The target is UPF0248 protein SE86_03485, from Acidilobus.

Target sequence: MGRRRSVIRQEVNRVLLSGRPQDYVIVYVDRDPEAGQRLAELSASRVKAVSEWAMTLDDDNIIPLHRVVEIRGLGGAVVWRRGTKA

Starting nanobody (VHH), numbered sequentially along the chain: QVQLVESGGGSVQAGGSLRLSCAASGVTDGILRMGWFRQAPGKQREFVAAILTANGKTYYADSVKGRFTITRDNAKNTMYLQMDSLKPEDTAVYYCNALVPLADGTLRFYWGQGTQVTVSS

Modelled complex:
């Protein structure tokens, strides 16, 4: 689905290449069997691999890229937000 | 198949210098980013420095700026970390890593086994 034009994959890859992933926070929709859907945050420094469709974290947890809604710096500046036009 | 091997660790007095090397092998489509992390006993792994292969841009943790210099030999897939003005708080196992594109388009970090740096006062 939109493989060549996956904006979120491109943005995550750009953050990993930025040199200091620990300065970036990835915000995603997390599913909790008991609490339902909620927004969760992770430091980009926890990402050990990014496939075509998902991120794998350092604890082997897998987060689908389509669940990512925002990437921002630690100072709060938004790098990317889902639904934002250039 | 991708392997990263660190070398150059050891013991040194405070104020001294060490140079770490990280040699990458088994890379077929190049490396996008190389970097150094360190971990002291009982602490979380922390970022030290990184270099982008495409443009040579470098990044440093605030705690090492002005004392550490990262460089890369593009022809050899080898990265170096020159560590000057070493302090006891720099004592840690130093790991190199590399961000490598795989055949299916996945970007993956690979890690070395680490080299010990000990700075005594």
């Amino acid at each position: 689905m939109g493989r060549r034009r996956s904006v979120i994959r491109q943005e995550v890859n750009r953050v990993l290449l930025s040199g200091r992933p620990q300065d970036y926070v990835i915000v995603y929709v997390d599913r909790d069997p008991e609490a339902g859907q909620r927004l969760a945050e992770l430091s980009a420094s926890r990402v050990k691999a990014v496939s075509e469709w998902a991120m794998t974290l350092d604890d082997d947890n897998i987060i689908p890229l389509h669940r990512v809604v925002e990437i921002r710096g630690l100072g709060g500046a938004v790098v990317w937000r889902r639904g934002t036009k250039a | 198949q991708v392997q990263l091997v660190e070398s150059g660790g050891g013991s040194v007095q405070a104020g001294g210098s060490l140079r770490l090397s990280c040699a990458a092998s088994g890379v077929t489509d190049g490396i996008l980013r190389m970097g150094w992390f360190r971990q002291a006993p009982g602490k979380q792994r922390e970022f030290v420095a990184a270099i982008l292969t495409a443009n040579g841009k470098t990044y440093y943790a605030d705690s090492v700026k002005g004392r550490f210099t990262i460089t890369r030999d593009n022809a050899k897939n080898t990265m170096y970390l020159q560590m000057d003005s070493l302090k006891p708080e720099d004592t840690a196992v130093y790991y190199c890593n590399a961000l490598v594109p795989l055949a299916d388009g996945t970007l993956r970090f690979y890690w070395g086994q680490g080299t010990q740096v000990t700075v005594s006062s």

All structures and binding outcomes here are computed predictions, and none comes from an experiment.

## Mutant 1: Y59S, R108W

Together, Y59S and R108W are predicted to diminish binding relative to the starting design, which remains the baseline. There, binder Tyr59 in CDR2 lies against the target's Ser18, Gly19 and Arg20 and hydrogen-bonds to the Ser18 backbone, while Arg108 in CDR3 touches target Ala49. Serine may give up too much packing, but the mutant has no reliable pose and either mutation could be responsible.

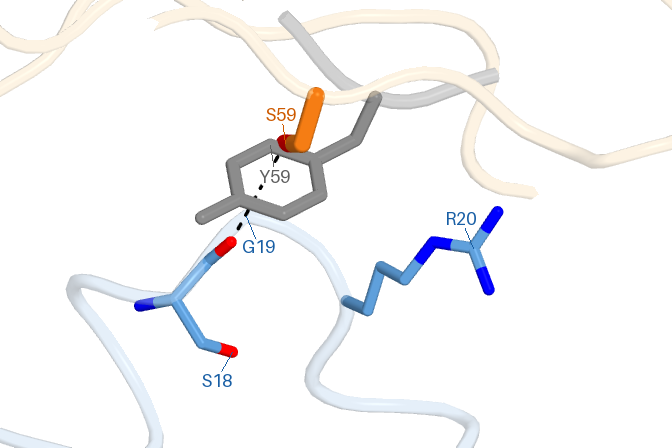
Y59S beside target Ser18, Gly19 and Arg20, with the old side chain gray, the new one orange and target residues blue. Dashes in these pictures mark polar contacts in a single prediction; the description keeps to bonds found in a majority of the models.

## Mutant 2: Y59F

Y59F is predicted to boost binding and becomes the baseline. Binder Phe59 keeps the contacts with target Ser18, Gly19 and Arg20 but lacks the hydroxyl that bonds to the Ser18 backbone. That bond appears dispensable, perhaps because it does not repay the cost of taking the hydroxyl out of water.

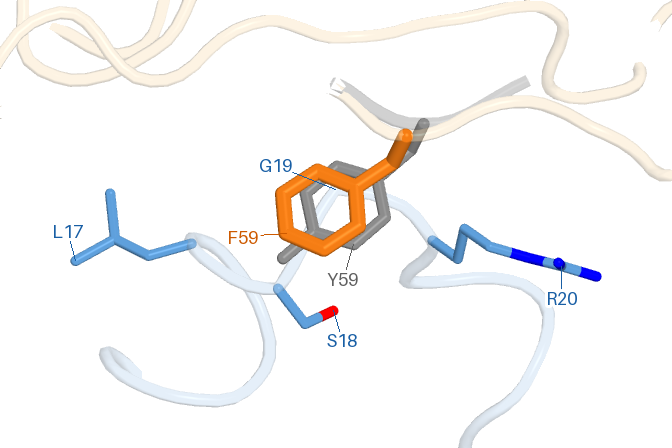
Y59F with target Leu17, Ser18, Gly19 and Arg20.

## Mutant 3: L52P, F109W

With L52P and F109W, the modelled interface deteriorates sharply. In the baseline, CDR2 Leu52 touches target Leu17, and CDR3 Phe109 rests against target Leu16 and Lys48, pairing backbones with the latter. Proline could distort CDR2 and tryptophan could fit poorly, though the uncertain pose cannot distinguish these explanations.

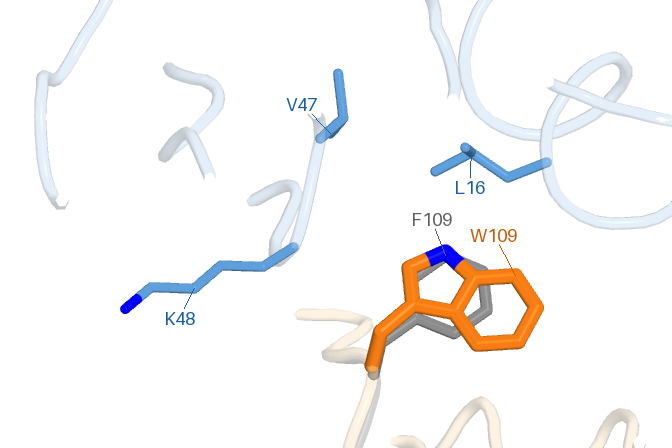
F109W near target Leu16, Val47 and Lys48.

## Mutant 4: R33H

The R33H mutant is less likely to bind, by the model. Binder Arg33 in CDR1 contacts target Leu17 and Gly19 and hydrogen-bonds to the Gly19 backbone. Histidine's rigid ring may be poorly placed to bond with this stretch of backbone, but its contacts cannot be assigned with confidence.

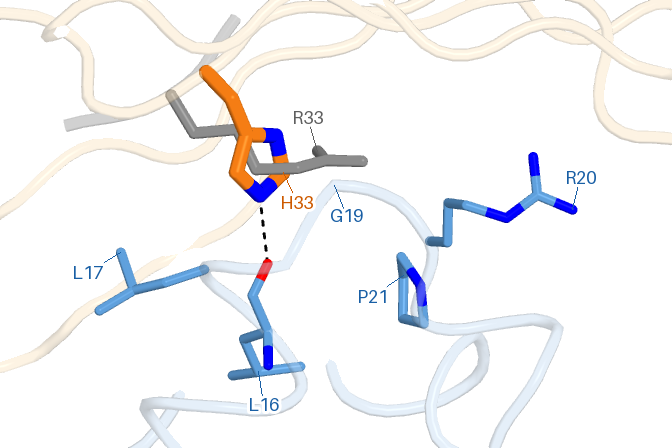
R33H with target Leu16, Leu17, Gly19, Arg20 and Pro21.

## Mutant 5: L32V, T106A

Combining L32V with T106A is predicted to diminish binding greatly. CDR1 Leu32 normally meets target Leu17, and CDR3 Thr106 sits against target Val50 and Ser51. Both replacements are smaller and may loosen the packing, although no dependable pose emerges to show where.

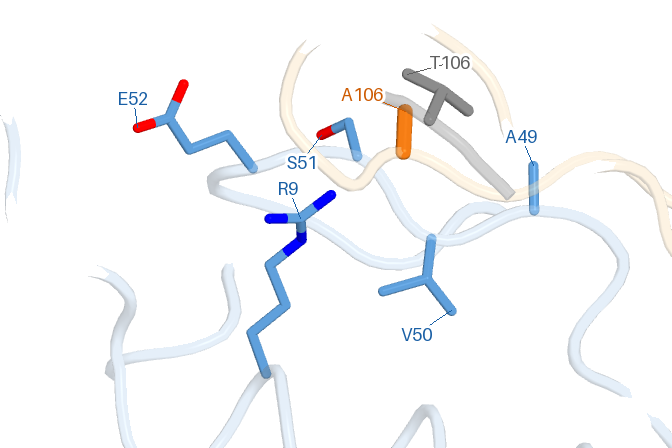
T106A laid onto the baseline pose, near target Ala49, Val50 and Ser51.

## Mutant 6: F59L, R108Y

The modelled interface improves greatly with F59L and R108Y, and both enter the baseline. Binder Tyr108 keeps the contact with target Ala49 and adds packing against Lys48, where arginine puts one positive charge near another. Relief of that repulsion is a plausible benefit.

Binder Leu59 touches only target Gly19, giving up Ser18 and Arg20. Elsewhere, binder Arg33 gains a hydrogen bond to the target's Leu17 backbone and framework Phe37 reaches target Pro21. Binder Leu32 leaves target Leu17, and binder Arg33 and Phe47 stop packing against target Gly19. Neither mutation is tested alone, so the credit belongs to the pair.

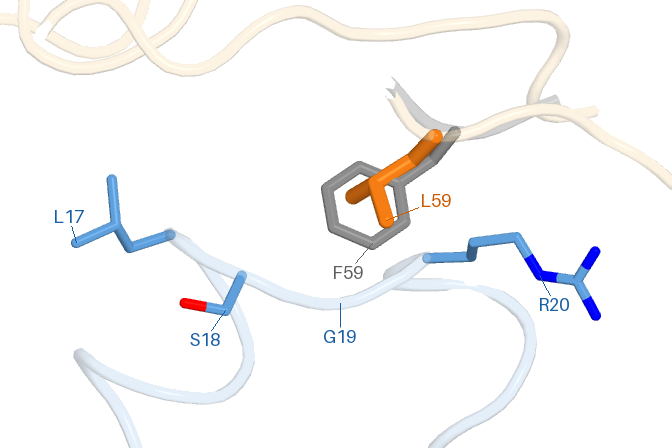
F59L with target Leu17, Ser18, Gly19 and Arg20.

## Mutant 7: D29S, R33N

D29S with R33N makes the nanobody more likely to bind, by the model, and both are carried forward. CDR1 position 29 has no lasting target contact before or after. Binder Arg33 hydrogen-bonds to the backbone of target Leu16, Leu17 and Gly19 and leans on Leu17, whereas the shorter Asn33 keeps only the Leu16 bond.

Binder Leu32, Leu52 and Leu59 gain contacts with target Leu17, Ser18 and Arg20, respectively. Binder Phe37 loses target Pro21, and binder Asp62 loses its salt bridge to Arg20. A compact residue at 33 may let the neighbouring leucines settle closer, but an indirect effect of Ser29 is also possible.

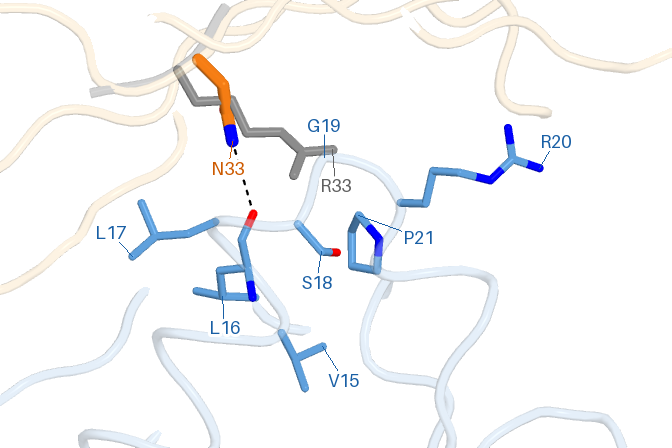
R33N beside the target stretch from Val15 to Pro21.

## Mutant 8: L32F

L32F is predicted to diminish binding severely. Binder Leu32 makes an aliphatic contact with Leu17 on the target helix. Phenylalanine is also hydrophobic, so the loss suggests that shape matters here, although the model cannot place this mutant reliably.

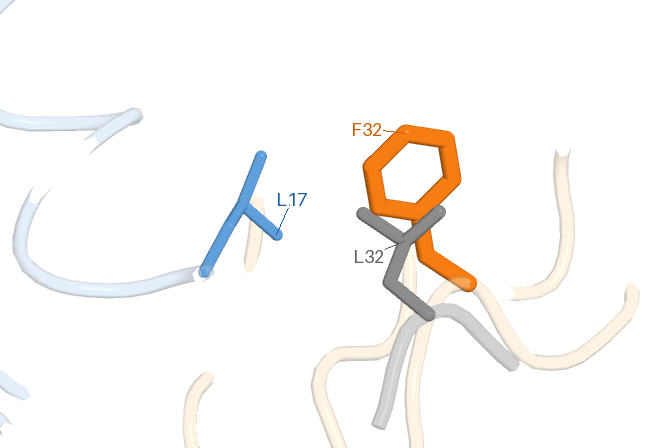
L32F next to target Leu17.

## Mutant 9: T106E, Y108L

The mutant carrying T106E and Y108L is far less likely to bind, by the model. Binder Thr106 and Tyr108 together cover the target from Lys48 to Ser51. Glutamate brings a charge to a packing position, and leucine removes the flat ring beside Lys48. Either could hurt, and the new contacts remain unresolved.

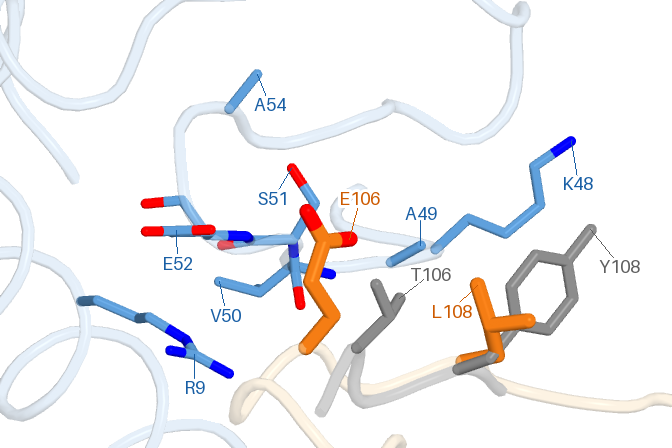
T106E and Y108L laid onto the baseline pose, along target Lys48 to Glu52.

## Mutant 10: L52Y

After L52Y, the modelled interface deteriorates markedly. Binder Leu52 sits against target Ser18 at the end of the helix. There may be too little room for a long, rigid tyrosine, but no trustworthy pose confirms a clash.

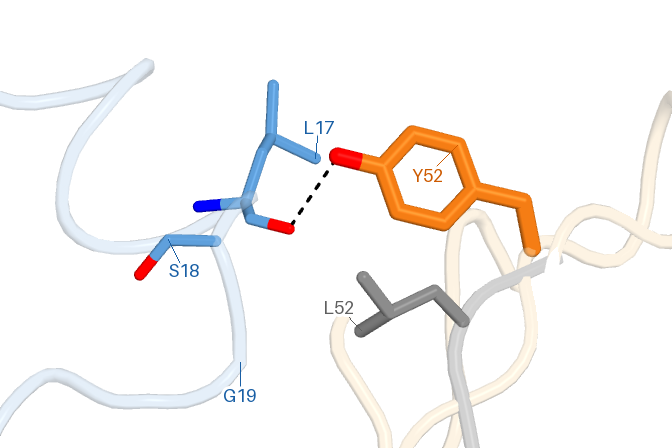
L52Y with target Leu17, Ser18 and Gly19.

## Mutant 11: N33F, T106F

N33F and T106F together are predicted to diminish binding greatly. Phenylalanine at binder position 33 has no side-chain group to replace the hydrogen bond to the target's Leu16 backbone. At 106 it adds bulk where threonine fits against target Val50 and Ser51. With the docking uncertain, both remain possible causes.

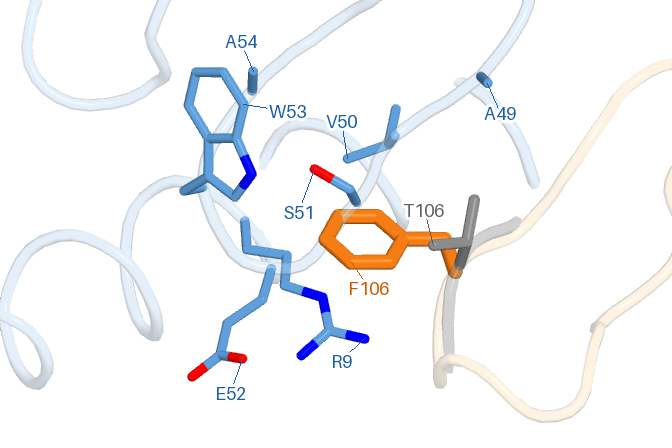
T106F laid onto the baseline pose, with target Arg9 and Ala49 to Ala54.

## Mutant 12: L32Y

By the model, L32Y leaves the nanobody less likely to bind. Binder Tyr32 still touches target Leu17, and binder Asn33 even gains a hydrogen bond to that residue's backbone. These contacts do not explain the decline, but both aromatic replacements at 32 fare worse than leucine.

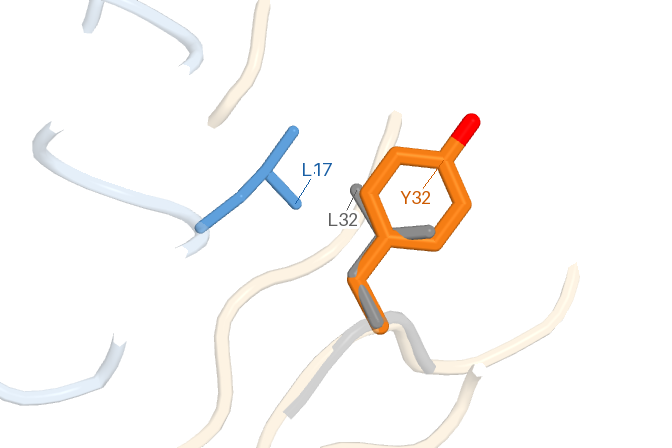
L32Y next to target Leu17.

## Mutant 13: L99P, T106S

The modelled interface deteriorates steeply with L99P and T106S. CDR3 Leu99 covers the target's hydrophobic Leu16 and Leu17, and proline could both shrink that cover and bend the loop. Serine at binder position 106 removes a methyl group near target Val50 and Ser51. The model settles on no clear pose, and the two effects cannot be separated.

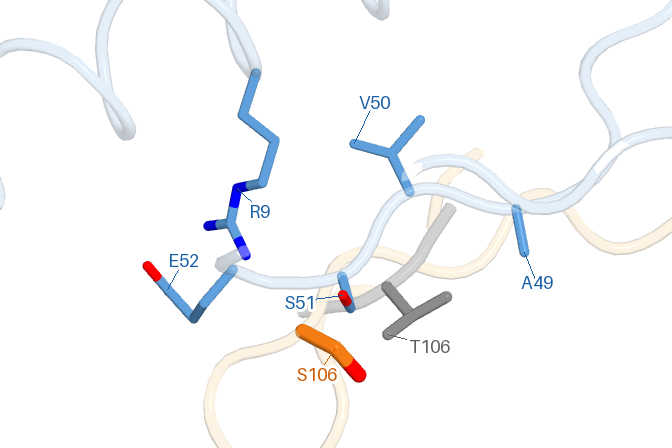
T106S with target Arg9 and Ala49 to Glu52.

## Mutant 14: D104E, L107S

D104E plus L107S is much less likely to bind, by the model. Binder Asp104 has no persistent target contact, while Leu107 rests on target Asn13 and pairs its backbone with Val50. Lost leucine packing is the more direct explanation, though the mutant's placement is uncertain and Glu104 may contribute.

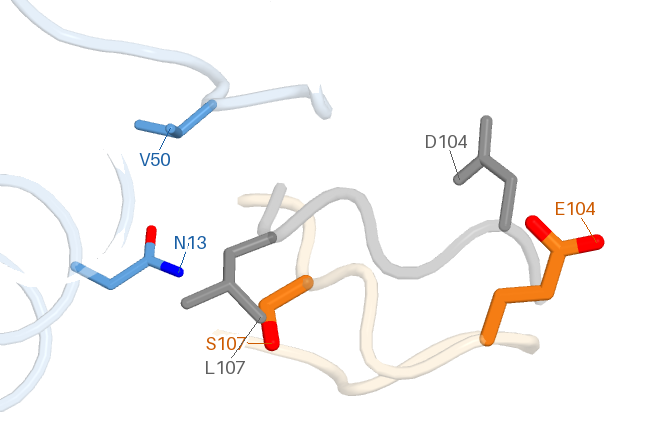
L107S and D104E laid onto the baseline pose, with target Asn13 and Val50.

## Mutant 15: F109W

On its own, F109W is predicted to diminish binding sharply. Binder Trp109 keeps the backbone hydrogen bond with target Lys48, but its side chain lies against Lys48 in place of Leu16. A new bond from binder Asn33 to the target's Leu17 backbone does not compensate. This suggests that phenylalanine's hydrophobic fit against Leu16 matters, and it means the loss in mutant 3 need not come from L52P.

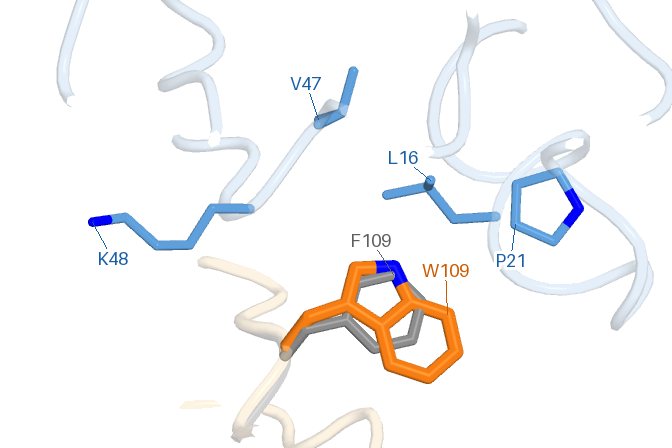
F109W with target Leu16, Pro21, Val47 and Lys48.

## Mutant 16: L107W

With L107W, the modelled interface deteriorates greatly. Binder Leu107 links two parts of the target, touching Asn13 on the helix while its backbone bonds to Val50 on the strand. No credible pose is found for tryptophan, which may be too large to allow both interactions.

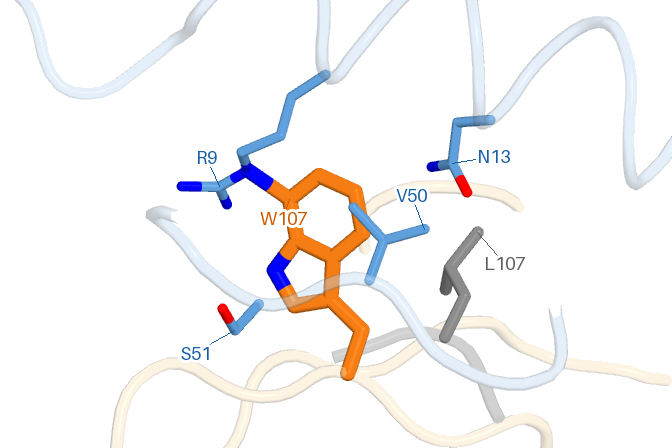
L107W with target Arg9, Asn13, Val50 and Ser51.

## The resulting design

Mutant 7 is the best design overall. It carries D29S, R33N, Y59L and R108Y relative to the start and is far more likely to bind, by the model, with a confidently predicted interface.

Final sequence: QVQLVESGGGSVQAGGSLRLSCAASGVTSGILNMGWFRQAPGKQREFVAAILTANGKTLYADSVKGRFTITRDNAKNTMYLQMDSLKPEDTAVYYCNALVPLADGTLYFYWGQGTQVTVSS

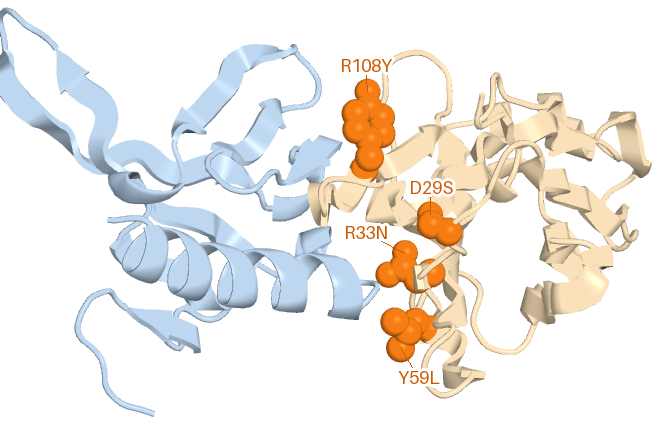
The whole final complex, with the target pale blue, the binder pale orange and side chains that differ from the start as orange spheres.

## What this target wants

The predictions favor a CDR3 that runs along the target strand, with binder Leu107 and Phe109 pairing backbones with target Val50 and Lys48, and the binder's Gly105 backbone bonding to target Arg9. The preferred side chains are leucine at 107 against target Asn13 and phenylalanine at 109 against target Leu16. Neutral Tyr108 appears to suit target Lys48 and Ala49, and Thr106 appears to suit Val50 and Ser51, although the evidence for both comes only from paired mutations.

Around the target's helix end and following loop, Leu16 to Arg20, the favored design uses leucines at binder positions 32, 52, 59 and 99, with a compact, polar Asn33 bonding to the target backbone. Support for the choices at 59, 99 and 33 also rests largely on paired mutations. The framework contributes too: Phe47 lies against target Arg20 and Gln22, and the Tyr60 backbone bonds to Arg20.

The clearest things to avoid, each predicted to diminish binding alone, are phenylalanine or tyrosine at binder position 32, histidine at 33, tyrosine at 52, and tryptophan at 107 or 109. Paired mutations also caution against shrinking the packing residues at 32, 106 and 107, or placing proline at 99. Overall, the predictions favor closely fitted side chains over added bulk or extra hydrogen bonds.